Q: What are the target and the starting design?

A: The target is a zinc finger Ogr/Delta-type domain-containing protein from Sphingobacteriaceae, possibly just one domain of it, and the binder is a nanobody. Every structure and outcome here is computed, not measured.

Q: Here is the target: MTYNIQPEFDCRACVKCGQRPVVEQVKKLYKIKCLNKDCNNAVGGTILNFLKWNELNKPRENTNRKEDNDAIKRTA

And the starting nanobody, numbered sequentially: QVQLVESGGGLVQAGGSLTLSCVASGRTSGLVFVGWFRQAPGKEREFVAAIIIVINVINYADSVKGRFTISRDDAKNTVYLQMNSLKPEETAVYYCAAALALGSPDSEEYVDYWGQGTQVTVSS

In silico complex, binder last:
Amino acid sequence: MTYNIQPEFDCRACVKCGQRPVVEQVKKLYKIKCLNKDCNNAVGGTILNFLKWNELNKPRENTNRKEDNDAIKRTA
Amino acid sequence: QVQLVESGGGLVQAGGSLTLSCVASGRTSGLVFVGWFRQAPGKEREFVAAIIIVINVINYADSVKGRFTISRDDAKNTVYLQMNSLKPEETAVYYCAAALALGSPDSEEYVDYWGQGTQVTVSS
Repeated sequence: MTYNIQPEFDCRACVKCGQRPVVEQVKKLYKIKCLNKDCNNAVGGTILNFLKWNELNKPRENTNRKEDNDAIKRTA
Repeated sequence: QVQLVESGGGLVQAGGSLTLSCVASGRTSGLVFVGWFRQAPGKEREFVAAIIIVINVINYADSVKGRFTISRDDAKNTVYLQMNSLKPEETAVYYCAAALALGSPDSEEYVDYWGQGTQVTVSS
């Protein structure tokens, strides 16, 4: 099931297409995702984590993908 | 930083009702989850009810469905737990909990902030 994120909630748009993400639920699992399948941009599984989403969707002109992957960890 | 302050605990007869409040202050705009856990003497803390604020979805523990209602007042940054038809085994310290992320909806693993707790005592 897909949920719209409340308008007042501050989260970054998808870095690839600029659209606001949605939350998808499958059984008890939640993920944050871009609806544009060409972007293939999602964060989730066992954790609904907007900190990770925002880290992965920072505006960057010259992105190193290895460094972006390091920002996935939930632990503060 | 977020501070959570519970109120509304006390002594109530079995079958009675009680409303708990949790007032949140500080940087609350990033909270994904606000909810209630409880810990009875000699037991592990357990999930009661929560709101996934970011998508406005409510979850209850099976043991309280139909008797407890969680709600919120955004203008007051307050979450309420209305408890009806209370049972003696629901005697516990009730904790408000808040998180910036959510794992399993009934797990405290990713709770970032806890209140001090409020005692609820249900007498037979």

How does it sit?

A: The binder's CDR2 covers a largely hydrophobic surface. Its I52 rests on target Y30, I55 on Y3, V23 and Y30, and V57 on Y3, while V54 lies against F9 and F50 and forms a backbone hydrogen bond with Q6. Binder V32 in CDR1 touches target L48. In CDR3, L102 pairs its backbone with target L48, and Y110 leans on I47. Framework D74 sits near the target's like-charged E8.

Q: What does G30E do in CDR1, where the glycine has no steady contact?

A: Predicted binding is about the same, so the template, the best design so far, stays. The glutamate only grazes target F9, which probably adds little.

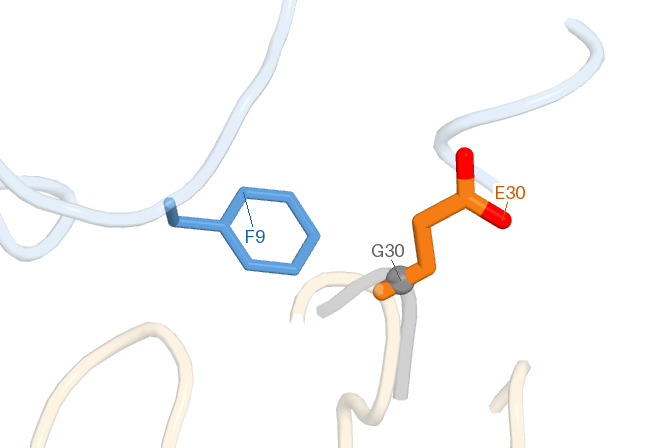
G30E beside target F9, with the old side chain gray, the new one orange and target residues blue. Only one of the repeated predictions is pictured each time, with dashes for its possible hydrogen bonds; a bond that most other predictions lack is treated as absent in the text.

Q: What about V54L with L102T? The valine touches target Q6, F9 and F50, and the leucine bonds to L48's backbone.

A: No real change in affinity is expected, and neither is adopted. Binder L54 keeps the valine's contacts and adds target I5 and L48, while binder I53 now meets F9. T102 loses the backbone bond and rests on target I47. Gains and losses may cancel.

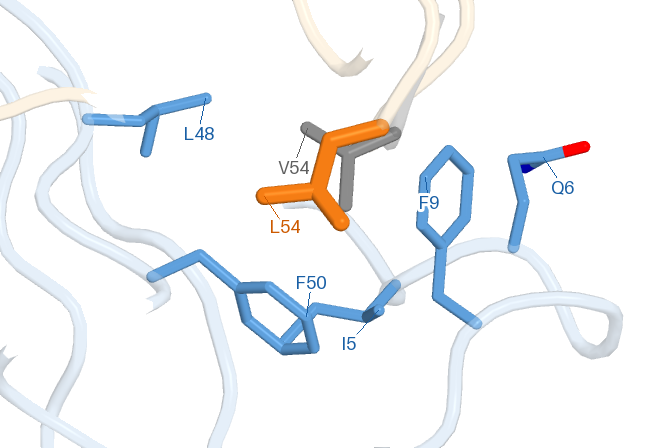
V54L among target I5, Q6, F9, L48 and F50.

Q: And G30M with I55S? The glycine is free, while the isoleucine covers target Y3, V23 and Y30.

A: This design is far less likely to bind, by the model, and is dropped. No reliable pose emerges, so its contacts cannot be read. A small polar serine would plausibly leave that hydrophobic patch uncovered, but the two substitutions are not separated.

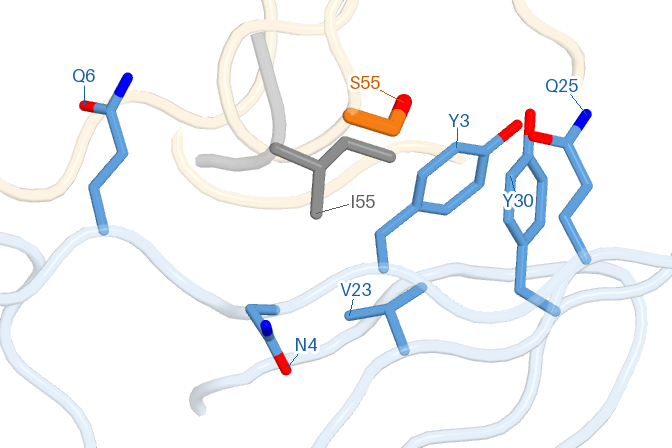
I55S with target Y3, V23, Y30 and their neighbors.

Q: In CDR3, A101 only brushes target L48. How does A101L fare?

A: It is predicted to strengthen binding and becomes the template. The pose shifts, with binder L101 lying against target L51 and forming a backbone hydrogen bond with F50. Binder L102 settles on target I47 and N49, G103 takes over the backbone bond to L48, and I55 leaves Y30. The larger side chain probably reaches hydrophobic surface that alanine cannot.

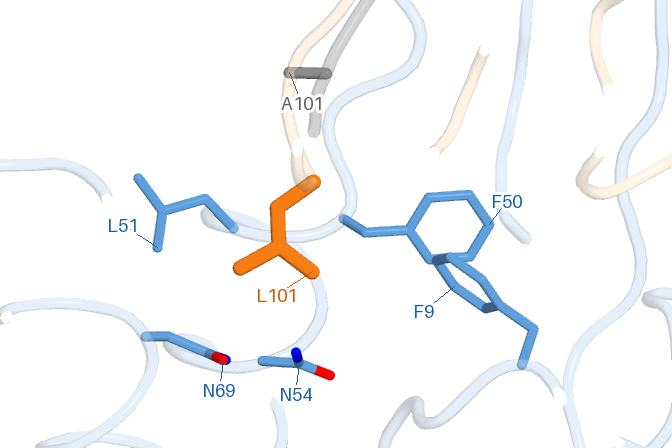
A101L near target F9, F50, L51 and N54, with the old binder laid onto the new pose.

Q: Binder L102 now touches target I47, N49 and L51. What happens with L102Y?

A: The predicted effect is positive, and the tyrosine is carried forward. It touches the same residues, and binder L101 gains a backbone hydrogen bond with target L51. A broad ring with a polar tip may suit this partly hydrophobic, partly polar surface.

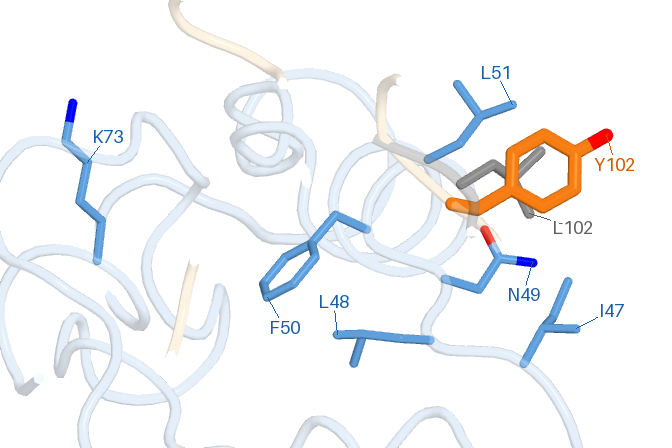
L102Y alongside target I47, N49, L51 and nearby residues.

Q: What of V32S with V57L? Binder V32 sits against target F9 and L48, and V57 against Y3.

A: Together they are expected to reduce affinity sharply, so the template stands. L57 still reaches target Y3, but S32 has no steady partner. Binder R72 loses a salt bridge to target E8, D74 moves away from E8, and L101 loses its bond to F50. Lost hydrophobic contact at position 32 is a plausible cause, though neither substitution appears alone.

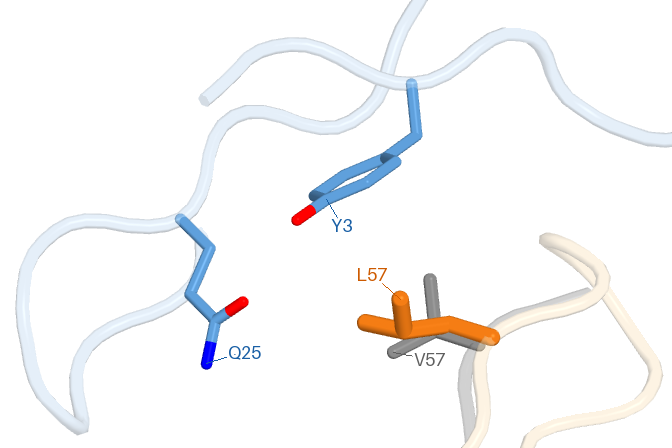
V57L next to target Y3 and Q25.

Q: Binder Y110 leans on target I47. What comes of Y110G?

A: The design is expected to be a weaker binder and is set aside. Glycine makes no lasting contact. Binder P105 picks up target Y30, but Y102 leaves L51 and the R72 salt bridge to E8 goes. The ring probably both covers target I47 and steadies CDR3.

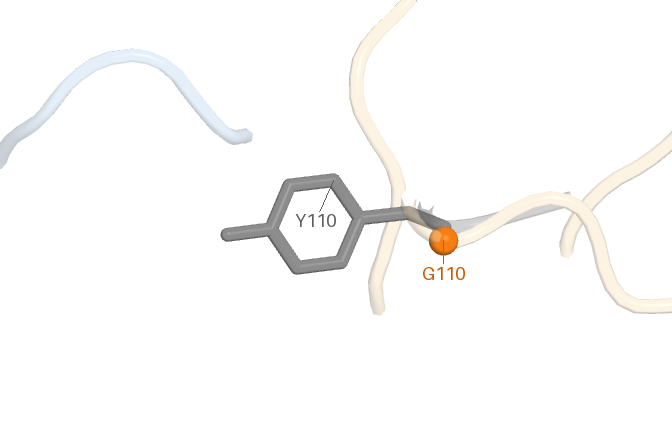
Y110G, with the old binder laid onto the new pose and no target residue close enough to draw.

Q: And G103R, where the glycine's backbone bonds to target L48?

A: This is expected to enhance affinity, and it joins the template. The arginine hydrogen-bonds to target T46 and lies along T46 and I47. Binder L101 trades its backbone bonds for contact with target I47 and N49, N56 meets Q6, and I52 eases off Y30. Arginine's long stem and polar end seem to suit neighboring isoleucine and threonine.

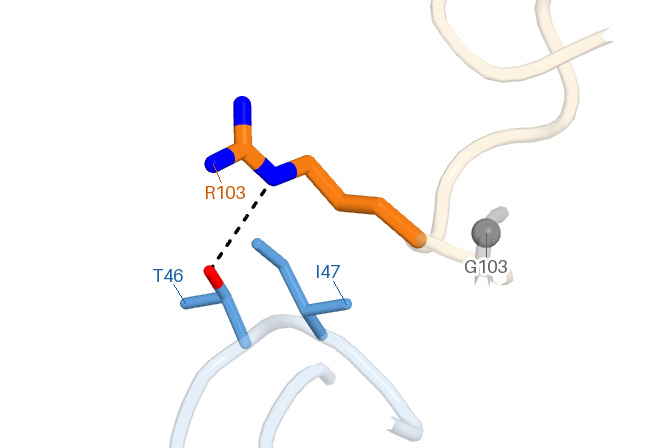
G103R with target T46 and I47, the old binder laid onto the new pose.

Q: Binder G30 now grazes target F9. What does G30S do?

A: By the model, it is more likely to bind, and the serine is kept. It lightly touches target F9 and D10, and binder R72 gains a hydrogen bond to Q6. Such faint contacts at position 30 do not clearly explain the gain.

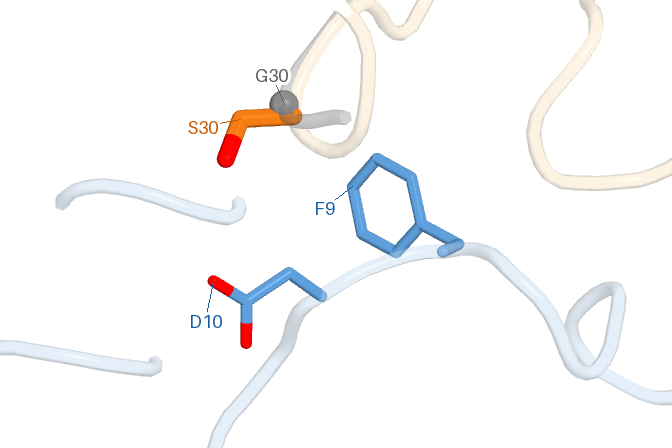
G30S beside target F9 and D10.

Q: How about L31Y with I55R? The leucine skims target F9, and the isoleucine rests on Y3 and V23.

A: The pair is predicted to weaken binding greatly and is discarded. Y31 still only skims target F9, while R55 keeps Y3 but loses V23. Binder V32, V57 and R72 lose target L48, Y3 and Q6 respectively, despite new contacts from binder S30 to D10 and L100 to L51. As with serine, a polar residue at position 55 is suspect, but again it is not isolated.

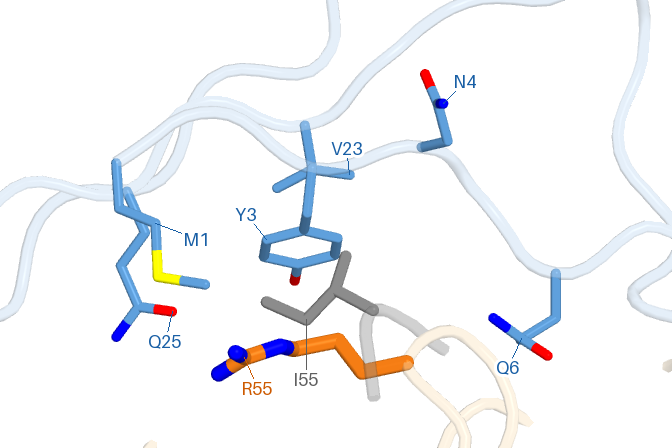
I55R with target Y3, Q6, V23 and their neighbors.

Q: Binder V57 touches target Y3. What is the effect of V57I?

A: Predicted affinity holds level, so valine stays. Isoleucine meets the same target ring, and its extra carbon apparently finds nothing more to cover.

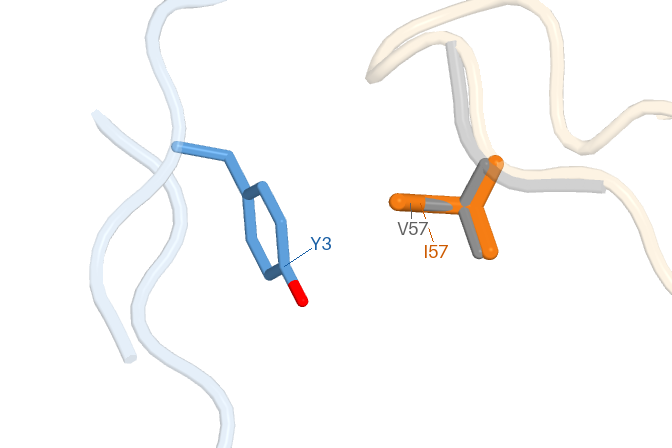
V57I against target Y3.

Q: And I52T, where the isoleucine has only glancing contact with target Y30 and L48?

A: The predicted effect is strongly negative, and isoleucine remains. Threonine just brushes target L48. Binder N56 loses Q6 and R103 no longer lies against T46, although V32 gains F50. The direct contacts hardly explain so large a drop, so I52 may support the shape of the binding loops.

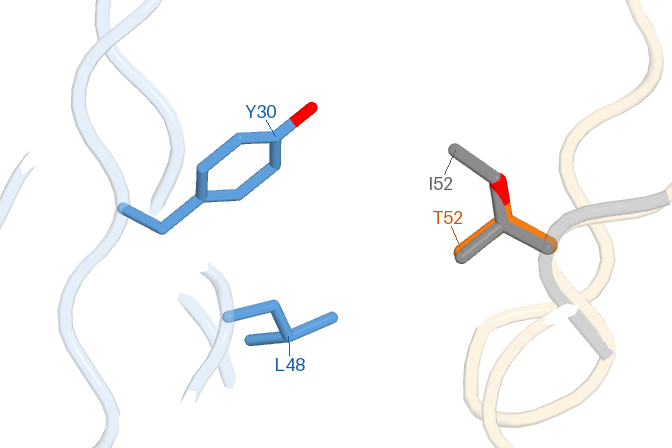
I52T near target Y30 and L48.

Q: Binder R103 bonds to target T46 and lies along T46 and I47. What about R103T?

A: The model makes it less likely to bind, so arginine is retained. Threonine hydrogen-bonds to target T46's backbone but gives up the packing, and binder R72 loses its bond to Q6. A hydrogen bond alone seems not to replace arginine's reach.

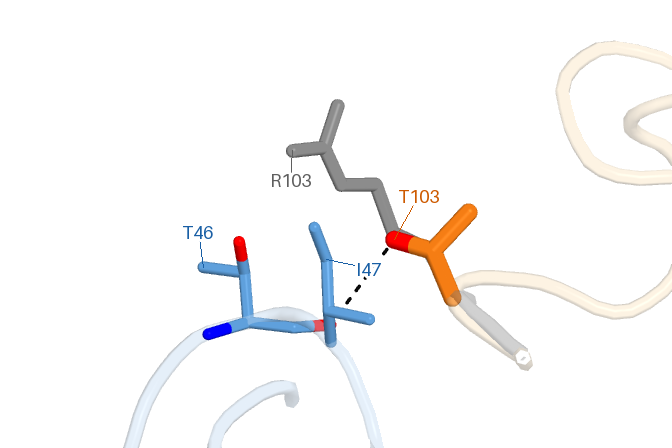
R103T beside target T46 and I47.

Q: Binder S29 pairs its backbone with target D10. What does S29L change?

A: Expected binding is essentially unchanged, and so is the template. Leucine preserves the backbone bond and adds contact with target E8, a charged partner that probably offers a hydrophobic side chain little.

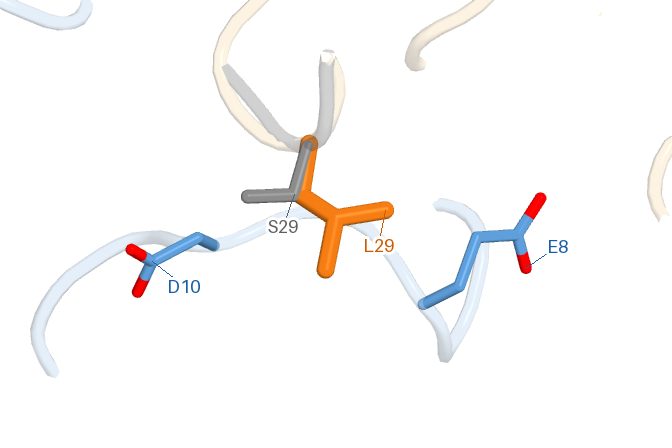
S29L with target E8 and D10.

Q: What about N56D, where the asparagine rests on target Q6?

A: The predicted effect is neutral, and it is not taken up. Aspartate is similar in shape and touches target Q6 too, with no evident benefit from its charge.

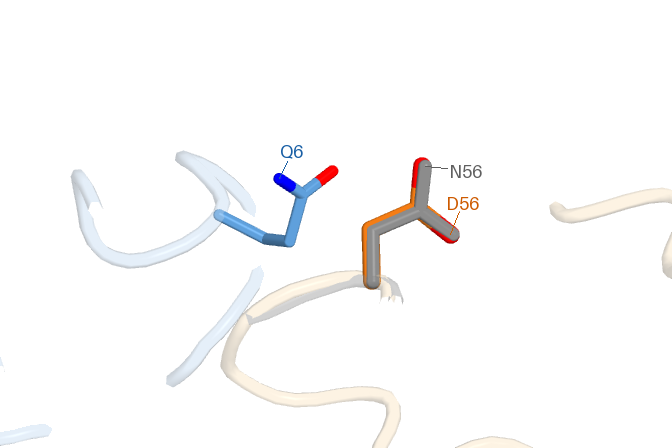
N56D next to target Q6.

Q: Binder L101 sits against target I47, N49 and L51. How does L101F do?

A: It is expected to reduce affinity, so leucine stays. Phenylalanine touches the same residues and binder V32 gains target F50, but R103 loses its hydrogen bond to T46. The rigid ring may nudge CDR3 out of place, suggesting that extra bulk helps here only up to a point.

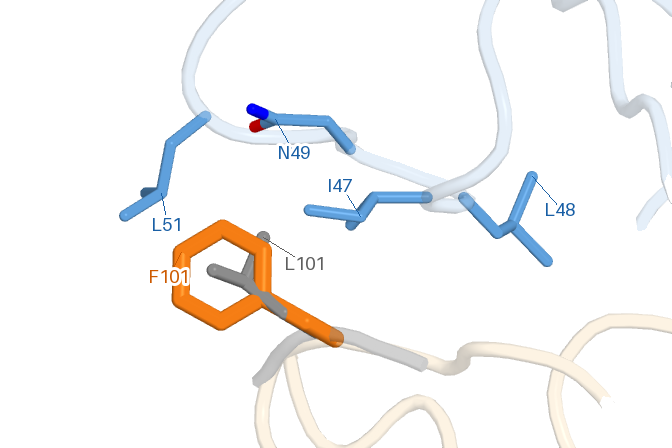
L101F among target I47, L48, N49 and L51.

Q: And S30M with I53L? The serine lightly touches target F9 and D10, and the isoleucine grazes Q6.

A: This design is expected to be a stronger binder, and both substitutions are kept. Methionine extends the light contacts to target L51 and N54, while leucine still grazes Q6. The longer reach may help, but neither substitution can take sole credit. Methionine's acceptance here also points toward I55S as the trouble in their earlier pairing, although the template differed.

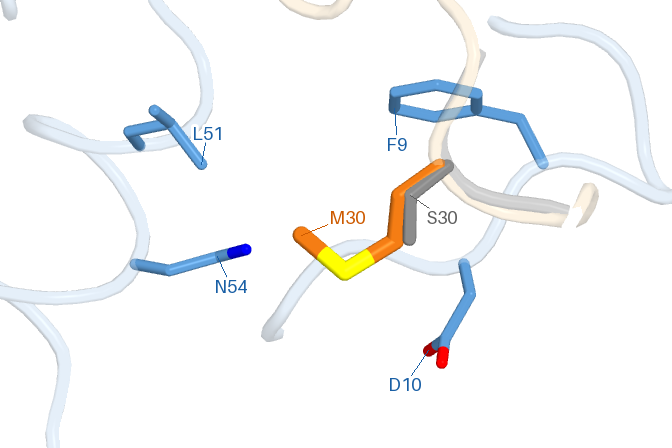
S30M with target F9, D10, L51 and N54.

Q: Which design is best overall?

A: That last one, with G30M, I53L, A101L, L102Y and G103R relative to the start. It is predicted to bind far more strongly, with a confidently modelled interface in which binder Y102 now rests on target Y30 and bonds to L48's backbone.

Its sequence is: QVQLVESGGGLVQAGGSLTLSCVASGRTSMLVFVGWFRQAPGKEREFVAAIILVINVINYADSVKGRFTISRDDAKNTVYLQMNSLKPEETAVYYCAAALLYRSPDSEEYVDYWGQGTQVTVSS

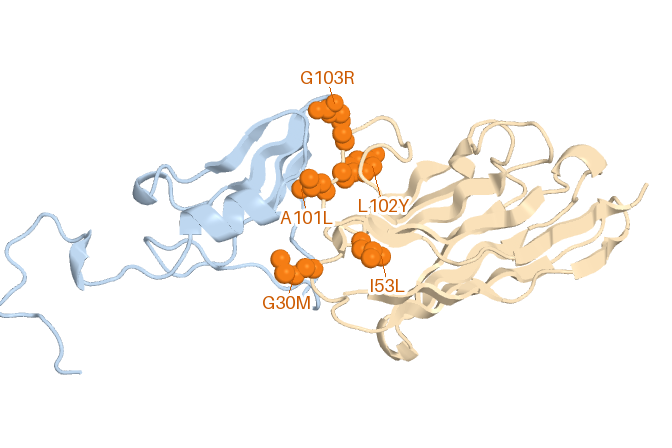
The whole final complex, with the target pale blue, the binder pale orange and side chains that differ from the start as orange spheres.

Q: What does this target want from a binder?

A: The predictions favor hydrophobic cover from CDR1 and CDR2: binder V32 on target F9 and L48, V54 on I5, F9 and F50, I55 on Y3 and V23, and valine or isoleucine at 57 on Y3, with I52 as likely support.

In CDR3, they favor leucine at 101 against target I47, N49 and L51, tyrosine at 102, a long arginine at 103 reaching T46 and I47, and Y110 on I47. Backbone bonds from binder S29 to target D10 and V54 to Q6, plus the salt bridge from binder R72 to target E8, complete the interface. Binder positions 29 and 56 tolerate the changes tried, and position 30 does well with serine, or with methionine alongside L53.

The predictions argue against threonine at binder positions 52 or 103, phenylalanine at 101 and glycine at 110. Polar residues at 32 or 55 also look best avoided, though that evidence comes only from paired substitutions.